# Mutating a minibinder against a Streptomycetaceae transposase

The target was a transposase from Streptomycetaceae, possibly a single domain of it.

Target sequence: MTITDTTQTVYDRISPELKAQLISMIREDFWPELTDDQGERGIRQVTAFLAVAASTTERMTPSLRVDLFWHALVLHTRHYAELCDTLGGFIHHTPDRGSGHSPADGRVAMLRTAEMIRSAGFDVDPEFWPVNGAADCTQSYAGCSDSPVAK

Starting binder: GPEARRREMEKMLFFNGDTGKKISLADVMDMINSPDLDDYLAEEYGFEPDDIEIIKDFAAQFL

This is the structural model for those sequences.
């Protein structure tokens, strides 16, 4: 037994160099005011999302802000594949286009997802799960014409 | 609008860490139905087959 189990979180499996690249990519084109602290917290939120996604067959819907970080990871395809291998298999980024694509349905799905993450023992950062974050887009969330940080 | 959507896709750059090359999602989408896409990604950008699968999986949601 150990008093300090060094089991790495998904967050810790991402190198400092890759973390910096993800934050830079998001700040440059999608969220110009993103601070380094917000970047670190966003990475914590998306890695929690992926950890839970790896442990369930239930559909999960990220907020628009969390989805920015998921996009950034996928765009680094080799790193994303390697991360997914540590989670037991590839986690596809696909839109939830099956049913209930109204803005209200998207918000409900996102809030249910945040609750799944909290129930699994992860912190849910309210800045990254805003109640209006899914109300602007129910589609793939990346297919919405509005920026995830736009008002 | 379609032009705002395209500008957003132009900013989504798939990065090949081995070659340092980048291709935008917009450019991938221009070729999404081309039988030459896989060879183009491999030959011009150095993406491996697994990377190409990921690129196409992600791009499909923007159809």
């Amino acid at each position: 037994m150990t008093i300090t189990d060094t089991t790495q979180t998904v967050y810790d499996r991402i190198s400092p160099e890759l973390k910096a690249q993800l934050i830079s990519m998001i700040r440059e084109d999608f969220w110009p005011e993103l601070t380094d602290d917000q970047g670190e917290r966003g990475i914590r939120q998306v890695t929690a999302f992926l950890a839970v996604a790896a442990s369930t067959t239930e559909r999960m819907t990220p907020s628009l802000r969390v989805d920015l970080f998921w996009h950034a990871l996928v765009l680094h395809t080799r790193h994303y594949a390697e991360l997914c291998d540590t989670l037991g298999g590839f986690i596809h980024h696909t839109p939830d286009r099956g049913s209930g694509h109204s803005p209200a349905d998207g918000r409900v799905a996102m809030l249910r997802t945040a609750e799944m993450i909290r129930s699994a023992g992860f912190d849910v950062d309210p800045e990254f799960w805003p109640v209006n974050g899914a109300a602007d887009c129910t589609q793939s969330y990346a297919g919405c014409s509005d920026s995830p940080v736009a008002k | 609008g379609p032009e705002a959507r395209r500008r957003e896709m132009e900013k989504m750059l798939f990065f090949n860490g081995d070659t340092g090359k980048k291709i935008s999602l917009a450019d991938v989408m221009d070729m999404i139905n081309s039988p030459d896409l896989d060879d183009y990604l491999a030959e011009e950008y150095g993406f491996e087959p697994d990377d190409i699968e990921i690129i196409k999986d992600f791009a499909a949601q923007f159809l």

All structures were computer models, and effects on binding were predicted from them rather than measured.

## Round 1: F15N

The binder's loop residue Phe15 lay against target His76 and formed a backbone hydrogen bond with target Leu75. Asparagine was predicted to be beneficial and entered the working design. The backbone bond survived the loss of the ring, suggesting that this position relied more on its main chain than on aromatic bulk.

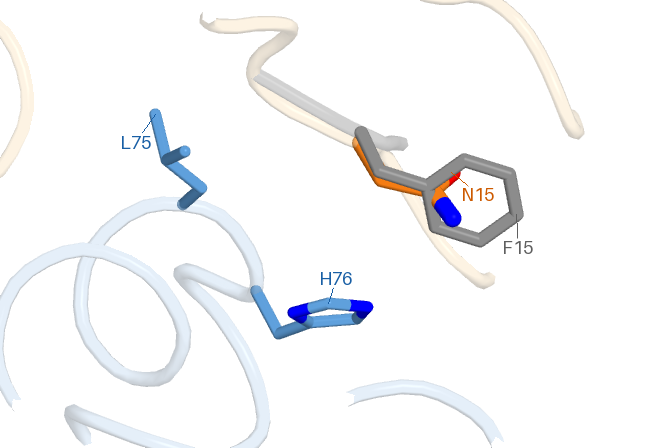
F15N beside target Leu75 and His76, with the old side chain gray, the new one orange and target residues blue. Throughout, dashed lines are the polar contacts of just the one model drawn; some don't hold up in repeat predictions, and the text doesn't count them.

## Round 2: D50E

Asp50, in the binder's fourth helix, only grazed target Ala81. Predicted binding was weaker with glutamate, so aspartate stayed. The longer side chain brought its negative charge near target Asp85, probably causing repulsion. Binder Glu48 also lost a salt bridge to target Arg78.

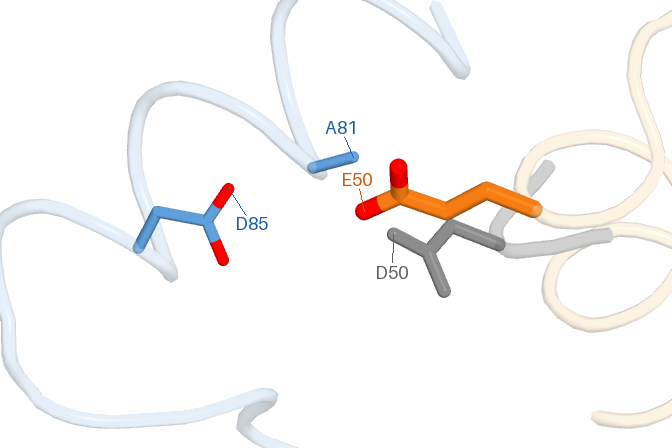
D50E with target Ala81 and Asp85.

## Round 3: E53F

Glu53, on the same binder helix, had no consistent partner on the target. Phenylalanine was expected to enhance affinity and was kept. Its ring settled against target Phe90, plausibly burying more nonpolar surface. The salt bridge from binder Glu48 disappeared here too, so its loss did not preclude a gain.

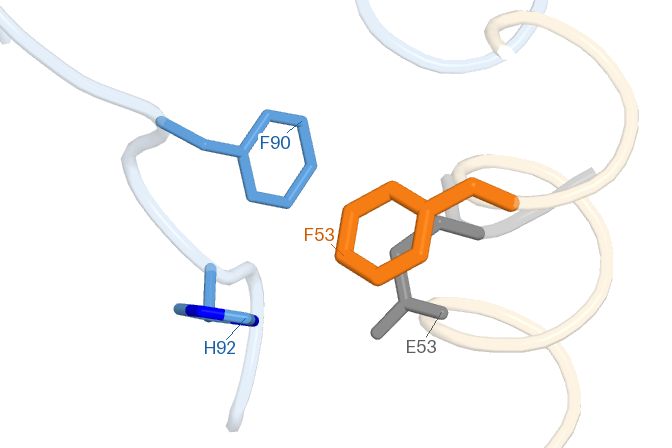
E53F with target Phe90 and His92.

## Round 4: D57I

One helical turn along, binder Asp57 touched and hydrogen-bonded to target His92. Isoleucine was predicted to be strongly deleterious and was discarded. The variant could not be placed reliably on the target, but a likely cause was that a hydrocarbon side chain cannot accept a hydrogen bond.

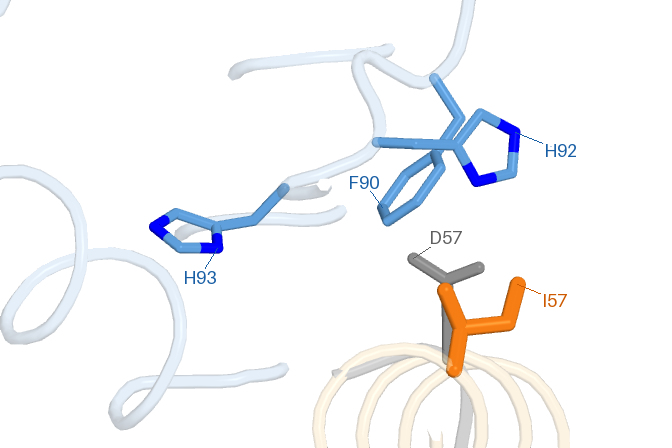
D57I laid onto the working design's pose, near target Phe90, His92 and His93.

## Round 5: E48T and D51E

The binder's loop residue Glu48 now only brushed target Arg78, while its helical Asp51 rested on target Thr77 and hydrogen-bonded to that residue and the Arg78 backbone. The pair was predicted to be neutral and was not adopted. Thr48 remained peripheral. Glu51 kept the hydrogen bonds and added packing and a salt bridge with Arg78, and binder Ile55 reached Thr77. The cost of desolvating and ordering flexible charged groups may have offset these additions.

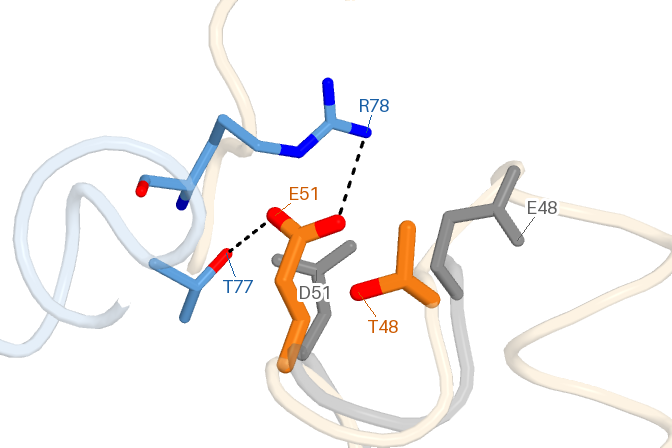
D51E and E48T with target Thr77 and Arg78.

## Round 6: D51T and I54V

Binder Asp51 was hydrogen-bonded to target Thr77 and Arg78, and Ile54, a turn further along the helix, sat among target Thr77, Tyr80, Ala81 and Phe90. Predicted binding was stronger with the two mutations, and both joined the working design.

Thr51 rested against Thr77 and Arg78 without the old hydrogen bonds, and Val54 kept its neighbors except Tyr80. Binder Phe14 and Ile55 gained contact with Thr77, and binder Asn16 gained a backbone hydrogen bond to Arg78. Compact side chains may have let helix and loop settle closer to the target, although neither mutation could be credited alone.

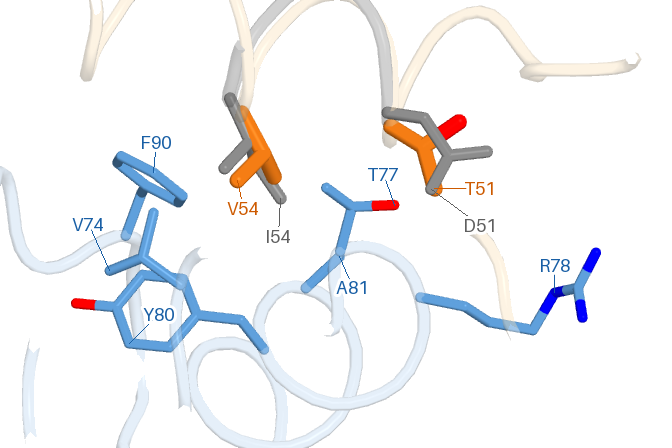
I54V and D51T with target Thr77, Arg78, Tyr80, Ala81 and Phe90.

## Round 7: K11L and F58I

Lys11, in the binder's first helix, lay across target Asp29 and Phe30, while Phe58, in its fourth, contacted target His71, Val74 and His93. Together the mutations were expected to reduce affinity sharply, and they were dropped. No dependable model of the complex emerged. Removing a positive charge beside Asp29, a flat ring beside the histidines, or both could have been responsible.

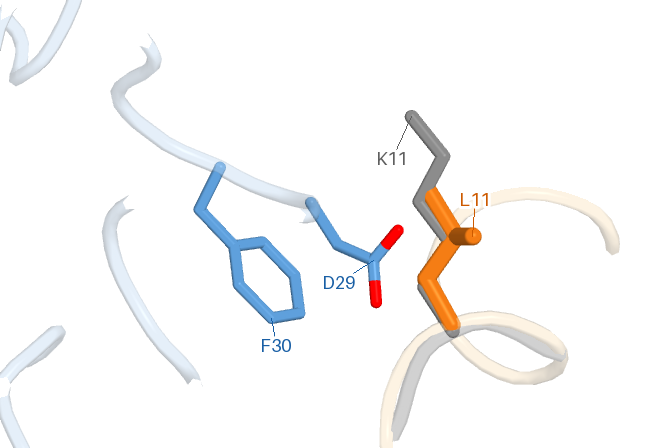
K11L superimposed on the working design's pose, by target Asp29 and Phe30.

## Round 8: R5K and Q61M

Arg5, in the binder's first helix, made no lasting target contact, whereas Gln61, in its fourth, hydrogen-bonded to both the backbone and side chain of target His93. Predicted binding was far weaker, and the working design stood. The variant's position was uncertain. Methionine lacks glutamine's amide, making lost hydrogen bonds a plausible explanation, though an effect of R5K could not be excluded.

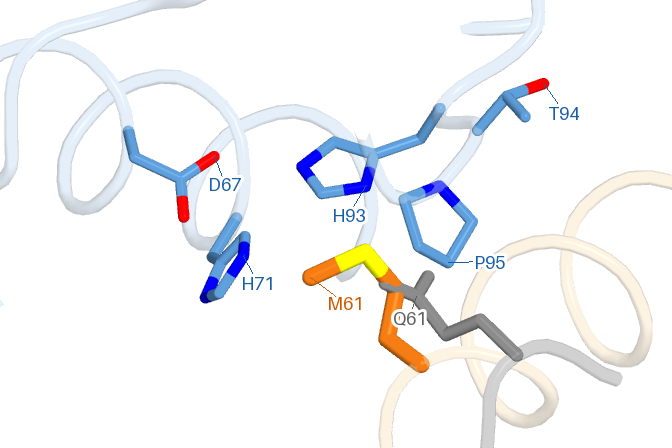
Q61M with target Asp67, His71, His93, Thr94 and Pro95.

## Round 9: D57E

Binder Asp57 now touched target Phe90 as well as its hydrogen-bond partner, target His92. Lengthening it by one methylene was predicted to be highly deleterious, so aspartate remained. Glu57 kept the hydrogen bond and the Phe90 contact but no longer nestled against His92. Binder Gln61 gained contact with target Pro95, while binder Asn15 lost one it had acquired with target His76. These modest shifts did not fully explain so large an effect, but together with D57I they suggested that both length and polarity mattered.

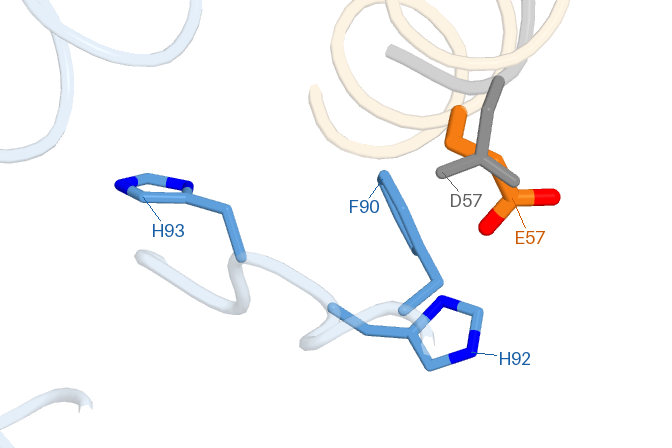
D57E with target Phe90, His92 and His93.

## Round 10: F58W and Q61H

Binder Phe58 sat against target His71, Val74 and His93, with binder Gln61 hydrogen-bonded to the last of these. This pair was expected to reduce affinity greatly and was set aside. No trustworthy binding geometry was found. Tryptophan may have been too large, or histidine unable to reproduce the amide's bonds.

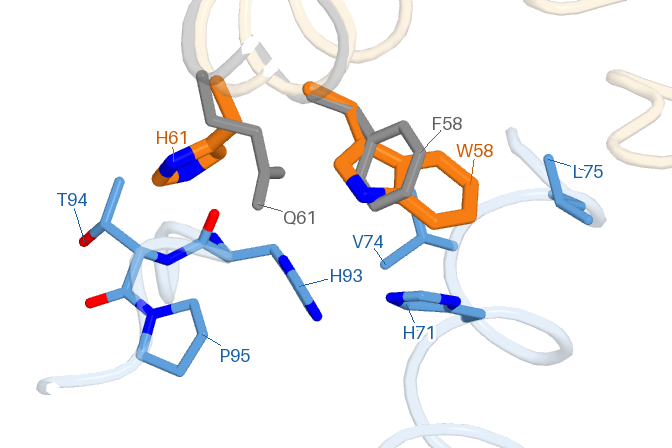
F58W and Q61H laid onto the working design's pose, near target His71, Val74, His93 and Pro95.

## Round 11: T51E

Binder Thr51 leaned on target Thr77 and Arg78. Glutamate left predicted binding about the same, and threonine was retained. Glu51 hydrogen-bonded to Thr77 and the Arg78 backbone and formed a salt bridge with Arg78. Binder Asp50 and Val54 gained packing, but binder Lys11 lost target Asp29, and binder Asn15 lost target His76 and a backbone bond to Thr77. Gains along the fourth helix apparently balanced losses elsewhere.

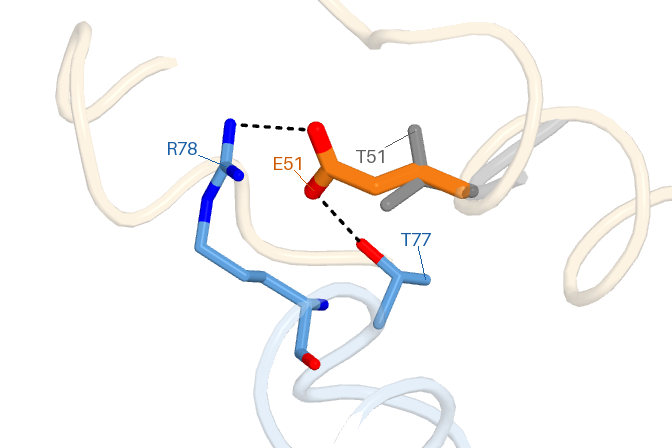
T51E with target Thr77 and Arg78.

## Round 12: F14W and F47D

In the binder's loops, Phe14 covered target Leu75 and Thr77, while Phe47 scarcely reached Thr77. The combination was predicted to be severely deleterious and was not kept. With no reliable complex to inspect, the cause remained open: tryptophan might have crowded the interface, or aspartate might have disturbed the binder's own fold.

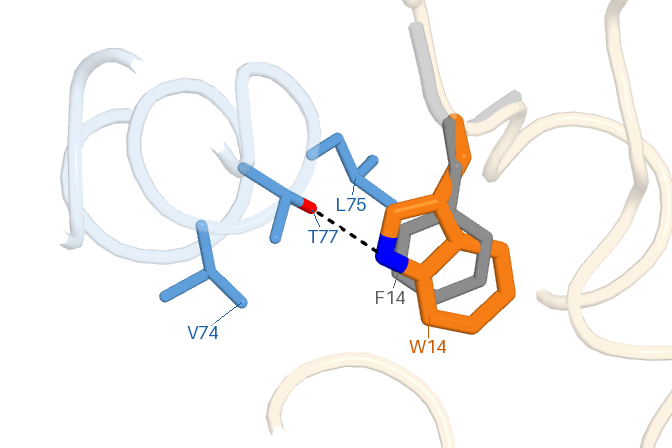
F14W overlaid on the working design's pose, with target Val74, Leu75 and Thr77.

## Round 13: T51L

Binder Thr51, still adjoining target Thr77 and Arg78, was changed to leucine. The mutation was expected to reduce affinity and was discarded. Leu51 touched the same residues, but binder Val54 lost contact with target Ala81. Since the long glutamate had been tolerated, leucine's branched, wholly nonpolar bulk was a likelier problem than its length.

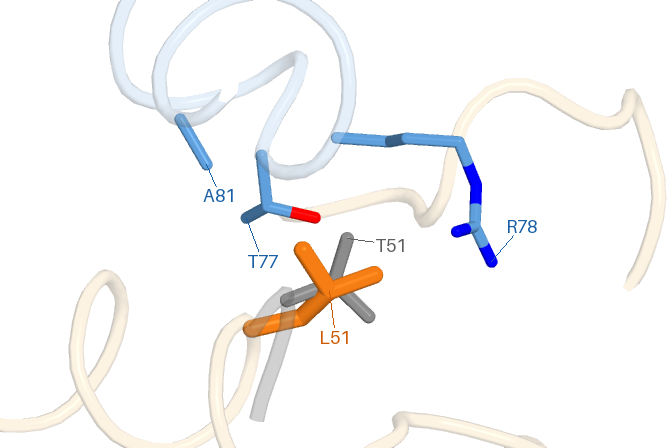
T51L with target Thr77, Arg78 and Ala81.

## Round 14: E8Q

Glu8, in the binder's first helix, contacted target Val149. Glutamine was predicted to be neutral, leaving the working design unchanged. Gln8 only skimmed target Phe30, binder Asp50 gained contact with target Ala81, and binder Asn16 lost its bond to target Arg78. Neither the charge nor the Val149 contact appeared essential.

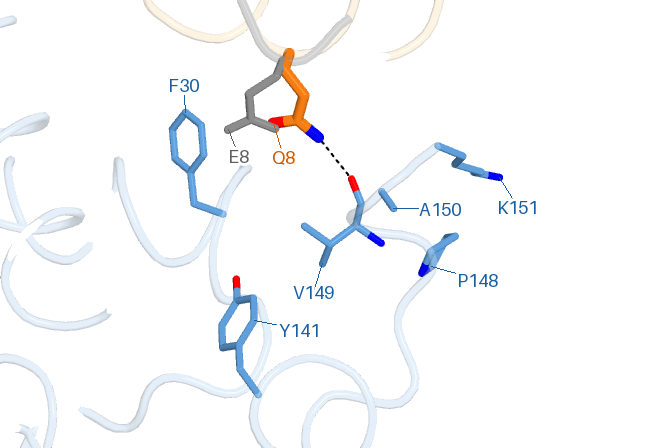
E8Q with target Phe30, Tyr141, Pro148 and Val149.

## Round 15: L13D and F58I

The binder's loop residue Leu13 lay just within reach of target Met25 and Leu75, and its Phe58 met target His71, Val74 and His93. Predicted binding was much weaker, and neither mutation was kept. The bound arrangement could not be modelled with confidence. As in round 7, losing the ring was a possible cause, but so was placing a charge near nonpolar residues.

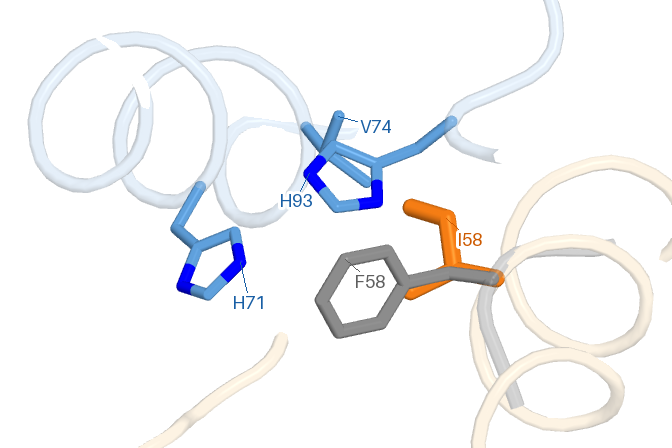
F58I laid onto the working design's pose, beside target His71, Val74 and His93.

## Round 16: K11M and I55S

Binder Lys11 bordered target Asp29 and Phe30, and binder Ile55, in the fourth helix, touched target Thr77. The pair was predicted to be strongly deleterious and was dropped. No reliable interface was obtained. The lost positive charge could have mattered, as could serine's smaller surface and lower helix propensity.

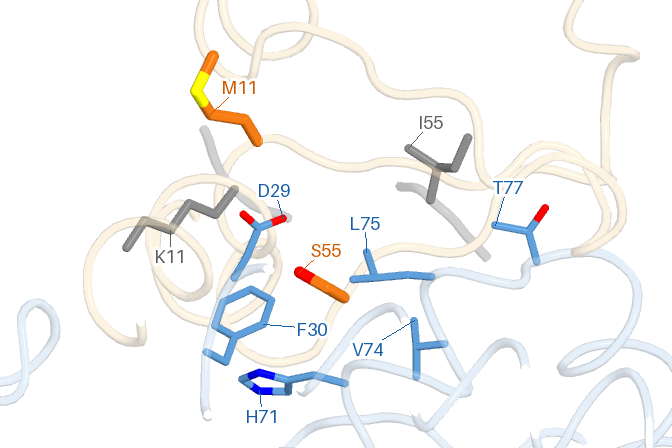
K11M and I55S overlaid on the working design's pose, with target Asp29, Phe30, Val74 and Thr77.

## What the target wants from a binder

The best design carried F15N, D51T, E53F and I54V. Its interface was modelled confidently, and its predicted binding was far stronger than that of the starting binder.

Final sequence: GPEARRREMEKMLFNNGDTGKKISLADVMDMINSPDLDDYLAEEYGFEPDTIFVIKDFAAQFL

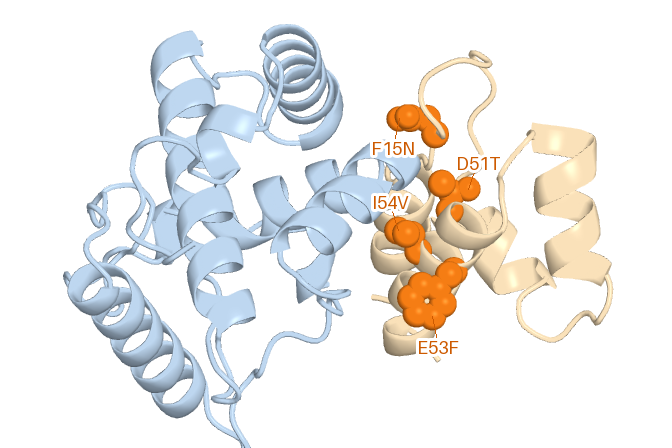
The final complex, with the target pale blue, the binder pale orange and the mutated side chains as orange spheres.

The predictions favored a binder loop that hydrogen-bonded along the backbone of target Leu75 to Arg78, with asparagine preferred to phenylalanine at position 15. On the binder's fourth helix, they favored an aromatic ring at 53 against target Phe90, and a polar threonine or glutamate at 51 alongside a compact valine at 54. The clearest single requirement was a short aspartate at 57, facing target His92.

They also favored keeping binder Phe58 and Gln61 against target His93, Lys11 near target Asp29, and nonpolar Phe14 and Ile55 on target Thr77, although these were changed only in double mutants. They disfavored glutamate at 50 near target Asp85, leucine at 51, and a longer or nonpolar residue at 57. An extra salt bridge to target Arg78 brought no net predicted gain.